# Nanobody mutations against a ProQ/FinO family protein

The target was a ProQ/FinO family protein from Enterobacteriaceae, possibly a single domain of it. Members of this family are known for binding RNA. The site was mostly helical, combining an arginine-rich stretch near the N-terminus, helices with exposed nonpolar side chains further along the chain, and neighboring loops.

Target sequence: MKKYSLPGVSAPQHTEAPTQDSSPTAARKPLSKRQRKNRKYHRNWLARLAKMWPQAFDLQNPRPLAVGIMDAIAAELNAMGIGGLGTSRIAVHHHTTRINYLRALAAGGPRYNLHGEPEGEVTAEQQQRAAETLKAIAEKIGMSVNEGEP

Starting nanobody (VHH, 125 residues): QVQLVESGGGSVQAGGSLRLSCAASGYSSSNPFLGWFRQAPGKEREGVAALIAGVDPKYYADSVKGRFTVSLDNAKNTVYLQMNSLKPEDTALYYCAAFEIELYGGGVTILRSYWGQGTQVTVSA

Here is the predicted structure of the unmutated complex.
């Protein structure tokens, strides 16, 4: 795995920046076996969320999620009498850090709840932050891909 | 899957212009990162220009800023590299590339890369 540290990439619930994040200049390393297994697990769980709430989690054409989306998921899982909130929080974080989701944030406009209804809006600050993150991704990849790619 | 075919290379005198094209088949919105790379004889491959579909601004290597412009025609799934004011040091095999990337663990992961076979650009003094 080629790991690039990207300032400003965050989900709403994970916007606190720990002071111990890896430097963006850190040497690129392949994913460990455990990291690959965890990534597969989280991607499978995201696919499950998209089946459960297809109006919220359109993986091909994502739209900005309502700020309270995790509270809504928690309420519905509780009503169904099933678990999986912790894993769902991780899967939502994965979804909201995807490039296509960041593109949706950078475009701005309404946020949508678990059932696809408008609920809130992307702020100008959130929109700008997403655009800056996308720029940083493009720069990082363009600088780094020349190192040992097949 | 994704296949990339470059065209537009050739020979030109210094100061001239060329436009490279990269036709992408099998390309989808899941591969929005696109770029041009080049490799001169005896040198490592380097990034030249890159974009994310639908996102401004674009990335350019310092050596080509102001001379090269990357763009994407979404309707034709074609990436262009307009090269102006060409210099002999721009001589290289130019590659189009597309990437599947994921943001995970606070960083960017390249899941797959797709590369064309390249098109030769030769700039004579």

Residues are numbered sequentially along each chain, not by an antibody scheme, and all mutations were in the nanobody. Every structure and verdict here is a computed view of the interface, not a laboratory finding.

## CDR3 and the CDR2 flank

The first mutant was Gly105→Leu/Gly107→Ile, at two CDR3 glycines that had no steady contact with the target. The calculation favored it, and it became the current lead. Leu105 lay against the target's Gln35 and Ile107 against its Leu31. Elsewhere, the nanobody's Glu102 gained a salt bridge to target Arg43, while a few packing contacts dropped out. The larger side chains probably covered surface that glycine could not reach, though neither mutation could be credited alone.

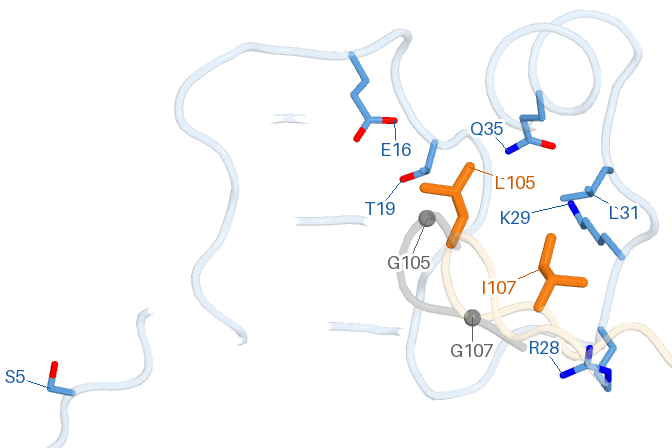
Gly105→Leu/Gly107→Ile near target Lys29, Leu31 and Gln35, with old side chains in gray, new ones in orange and target residues in blue. Only one of the repeated predictions is pictured each time, with dashes for its possible hydrogen bonds; some don't hold up in repeat predictions, and the text doesn't count them.

Tyr59→Lys/Leu105→Lys replaced a CDR2 tyrosine resting on target Glu139 and the leucine resting on target Gln35. The pair was strongly disfavored, and the mutant could not be placed on the target with confidence. Lysine might have been expected to suit a neighboring glutamate, but lost packing or added positive charge near an arginine-rich site may have mattered more. Either mutation could have been responsible.

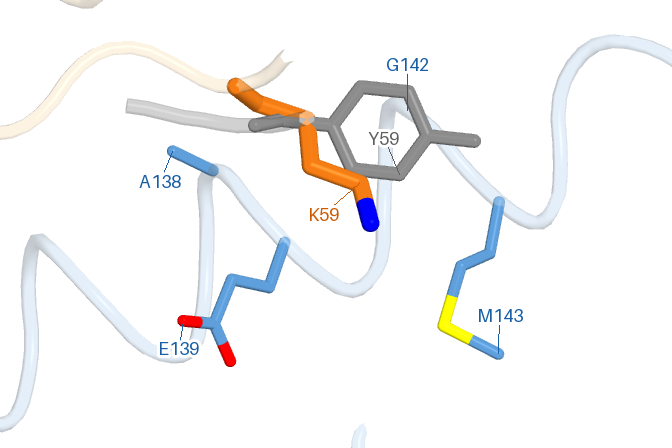
Tyr59→Lys beside target Ala138, Glu139, Gly142 and Met143.

Leu105→Ile changed only the branching of the side chain against target Gln35. This mutant was favored and took over as the current lead. Ile105 touched the same glutamine, so the contacts did not explain the gain. Branching closer to the backbone may have steadied the loop.

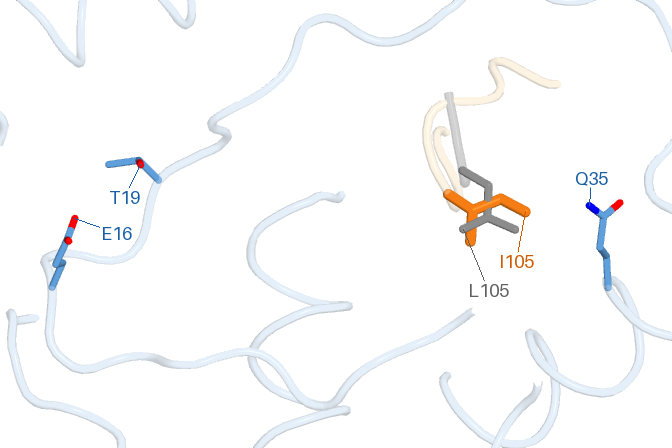
Leu105→Ile with target Glu16, Thr19 and Gln35.

Leu111→Gln put a polar group at a CDR3 position that had no lasting target contact in the current lead. The calculation was indifferent, and the mutation was not kept. Gln111 only grazed target Arg39, suggesting a peripheral position. A backbone hydrogen bond between the nanobody's Gly106 and target Thr25 disappeared without apparent cost.

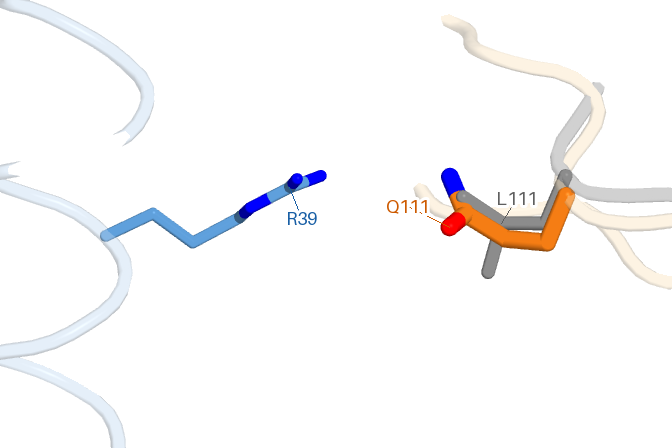
Leu111→Gln near target Arg39.

Glu102→Lys reversed the charge of a CDR3 residue that lay against target Arg39 and formed salt bridges with both it and Arg43. The calculation disfavored this heavily, leaving the current lead in place. No reliable binding arrangement emerged. Lysine would have brought positive charge to the arginines, probably turning attraction into repulsion.

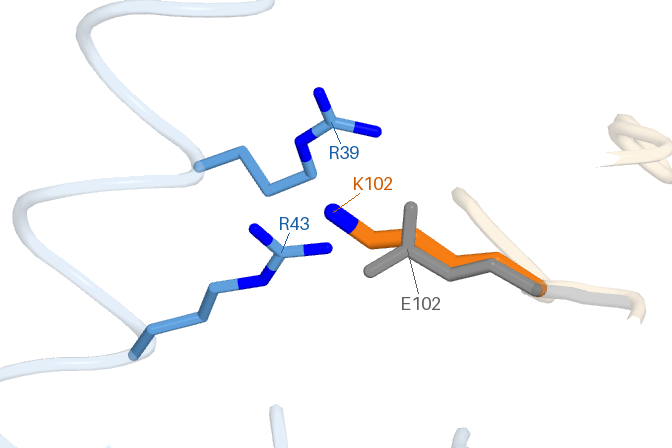
Glu102→Lys, laid onto the earlier design's pose, with target Arg39 and Arg43.

Val108→Gly removed a CDR3 side chain nestled among target Ala26, Ile137 and Ile141. It too was strongly disfavored, and the model found no convincing way to seat the nanobody. Glycine likely left a nonpolar patch uncovered and made the loop more flexible.

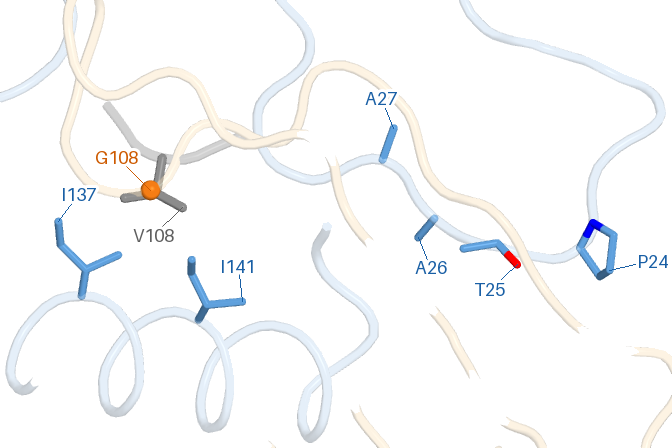
Val108→Gly among target Ala26, Ile137, Ile141 and nearby loop residues.

## CDR1 and CDR2 against the helices

Phe33→Leu exchanged the CDR1 ring covering target Ala138 and Ile141 for a smaller aliphatic group. The calculation had no clear preference, so phenylalanine stayed. Leu33 reached the same residues, although the nanobody shifted on the target. An aromatic ring was apparently not required to cover this patch.

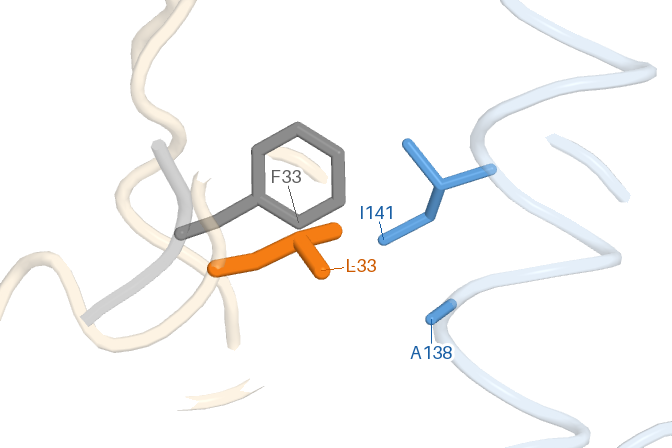
Phe33→Leu facing target Ala138 and Ile141.

Next door, Pro32→Arg replaced a proline that leaned on target Arg103. This mutant was disfavored and set aside. Arg32 still touched that arginine, but now held a like charge close to it, and the pose moved. Repulsion was a plausible cause, perhaps together with the loss of proline's rigidity.

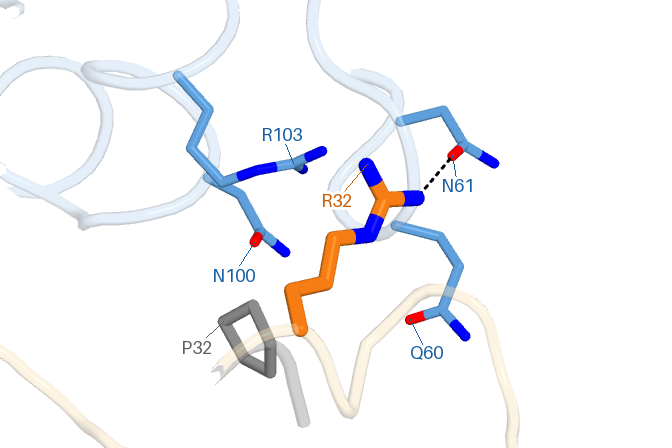
Pro32→Arg near target Gln60, Asn61, Asn100 and Arg103.

Ala53→Arg altered a CDR2 residue whose backbone was hydrogen-bonded to the same target Arg103. Neither favored nor disfavored, it was not carried forward. The hydrogen bond survived a shift in pose. Because that contact used the main chain, the side chain probably had room to vary, and this arginine showed no close approach of like charges.

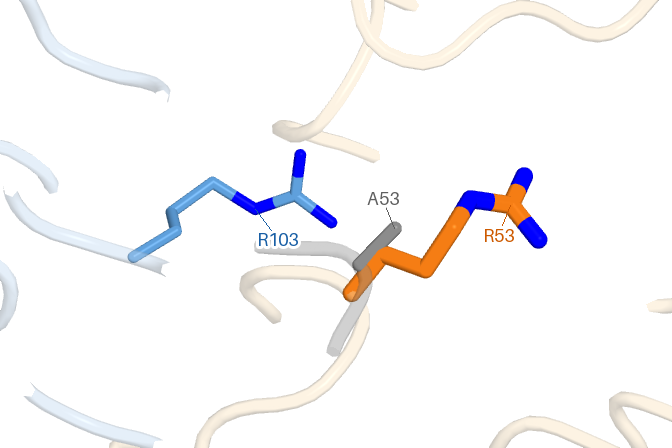
Ala53→Arg beside target Arg103.

Phe33→Ile/Ile105→Gly changed both the ring over target Ala138 and Ile141 and the side chain on target Gln35. The calculation disfavored the combination, and the current lead remained. Ile33 held Ile141 but lost Ala138, while Gly105 merely brushed target His93 and Thr97. In the shifted pose, the nanobody's Tyr104 lost its packing on target Leu31 and its hydrogen bond to the backbone of target Arg39. Reduced coverage at either mutated position could have accounted for the decline.

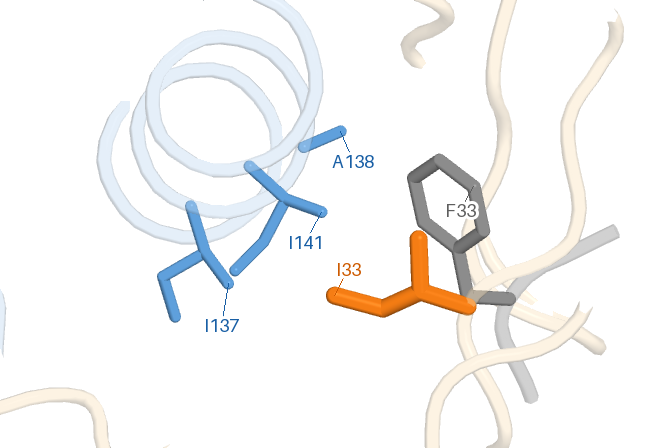
Phe33→Ile with target Ile137, Ala138 and Ile141.

Phe33→Met placed a flexible nonpolar chain where the ring met target Ala138 and Ile141. The result was level with the current lead, which was retained. Met33 kept those contacts, and the nanobody's Ser29 picked up hydrogen bonds with target Gln60 and Asn100 to no net benefit. Like leucine, methionine seemed to supply enough nonpolar surface.

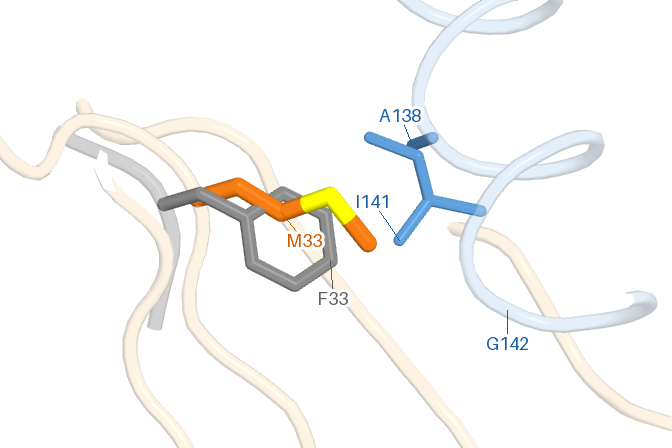
Phe33→Met against target Ala138, Ile141 and Gly142.

Lys58→Arg kept the charge of a CDR2 residue that scarcely reached target Lys135. It made no appreciable difference to the calculation and was not adopted. Arg58 was just as marginal a contact, consistent with a position at the rim of the interface.

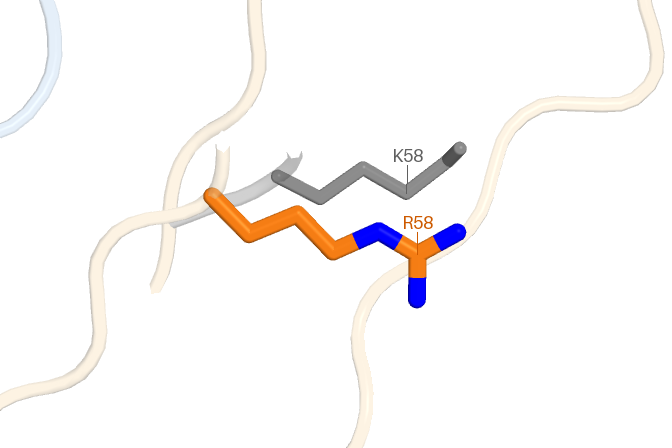
Lys58→Arg, with no target residue close enough to be drawn.

## The arginine pair and the Ile141 patch

Glu102→Leu substituted an uncharged side chain of similar size for the glutamate paired with target Arg39 and Arg43. This was disfavored by a wide margin and discarded. Leu102 still lay against Arg39, but the salt bridges were gone. Together with the lysine mutant, this suggested that the negative charge itself mattered and that packing could not replace it.

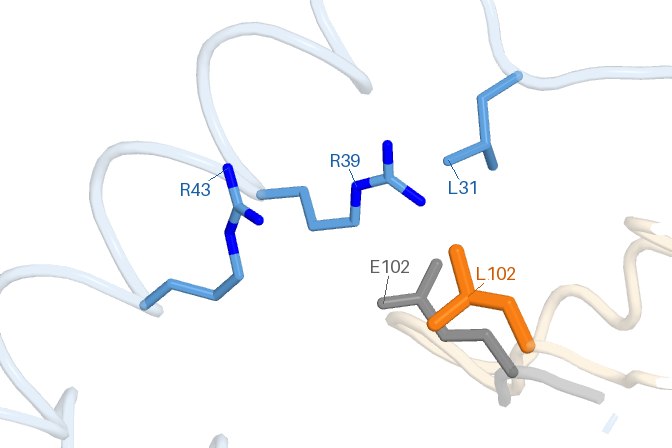
Glu102→Leu with target Leu31, Arg39 and Arg43.

Glu102→Asp/Val108→Leu shortened the acid facing target Arg39 and Arg43 and enlarged the side chain among target Ala26, Ile137 and Ile141. The calculation disfavored the pair, and neither mutation was kept. Asp102 preserved the salt bridges, and Leu108 touched the isoleucines but not Ala26. The pose shifted, taking the nanobody's Pro32 and Ile52 off target Arg103 and its Tyr104 off target Leu31. A shorter reach at 102 or extra bulk at 108 may have forced that adjustment.

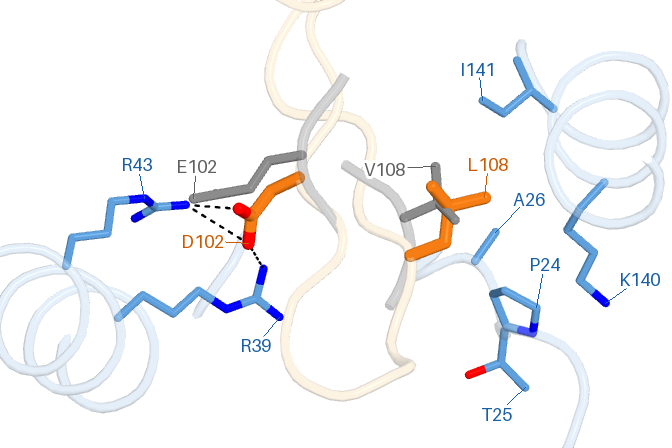
Glu102→Asp/Val108→Leu with target Ala26, Arg39, Arg43, Lys140 and Ile141.

Phe33→Tyr added a hydroxyl to the ring lying on target Ala138 and Ile141. The calculation favored this mutant, making it the current lead. Tyr33 covered the same residues, and in CDR3 Ile105 gained a contact with target Gln20. The ring probably preserved the existing packing, but no hydrogen bond appeared for the hydroxyl, so the reason for the gain remained unclear.

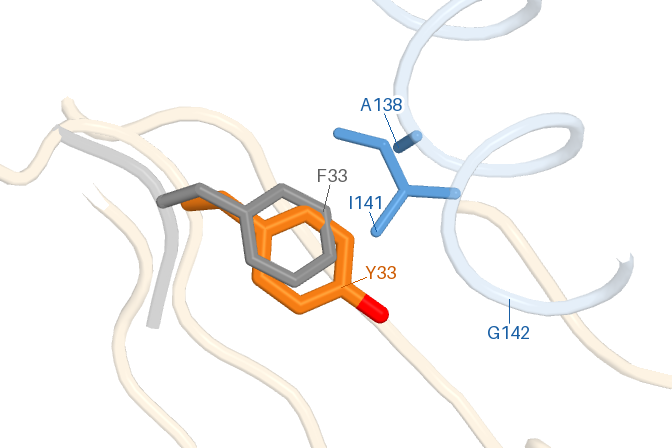
Phe33→Tyr against target Ala138, Ile141 and Gly142.

Glu102→Asp/Val108→Leu was then made with Tyr33 present. Here Glu102 bridged target Arg39 and Arg43, while Val108 sat on target Ile137 and Ile141 and shared a backbone hydrogen bond with target Ala27. This time the pair was strongly disfavored, and the current lead stood. Asp102 bridged only Arg39. Leu108 spread onto target Pro24 and Lys140 but lost the backbone bond. Tyr33 gained a hydrogen bond to the backbone of target Ala138, which evidently did not compensate. The lost polar contacts were a likely cause, though the two mutations were never tested separately.

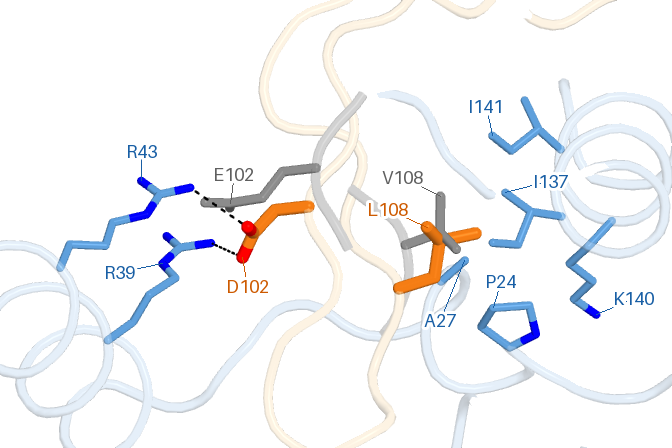
Glu102→Asp/Val108→Leu in the Tyr33 background, with target Ala27, Arg39, Arg43, Ile137 and Ile141.

## The resulting complex

The best design overall carried Phe33→Tyr/Gly105→Ile/Gly107→Ile. The calculation strongly favored it over the starting nanobody, although confidence in its predicted interface was only moderate.

Final nanobody: QVQLVESGGGSVQAGGSLRLSCAASGYSSSNPYLGWFRQAPGKEREGVAALIAGVDPKYYADSVKGRFTVSLDNAKNTVYLQMNSLKPEDTALYYCAAFEIELYIGIVTILRSYWGQGTQVTVSA

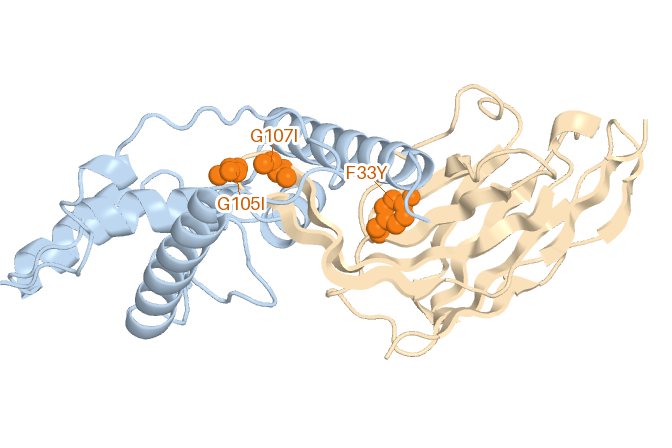
The whole final complex, with the target in pale blue, the nanobody in pale orange and the side chains that differ from the start as orange spheres.

## What this target wants from a binder

The predictions favored a negative charge facing target Arg39 and Arg43, best supplied by the nanobody's Glu102. They also favored nonpolar cover for target Ile137, Ala138 and Ile141, provided by valine at nanobody position 108 and a sizeable side chain at 33. Tyrosine did best at 33, while leucine and methionine matched phenylalanine. Isoleucine was preferred to leucine at 105, against target Gln35, and Ile107 covered target Leu31, although its contribution was never isolated.

The nanobody's Tyr104 lay against target Leu31, Arg39, His42 and His94, its Ile52 against target Arg103, Leu134 and Ala138, and its Phe37, Phe99 and Trp115 against target Val145. These contacts carried much of the remaining modelled interface but were not tested by mutation. Nanobody positions 53, 58 and 111 each tolerated the one substitution tried, without gain.

The predictions argued against removing or reversing the charge at 102, stripping the side chain from 108, and placing arginine at 32 beside target Arg103. They also disfavored lysines at 59 and 105, isoleucine at 33 with glycine at 105, and aspartate at 102 with leucine at 108, each judged only as a pair.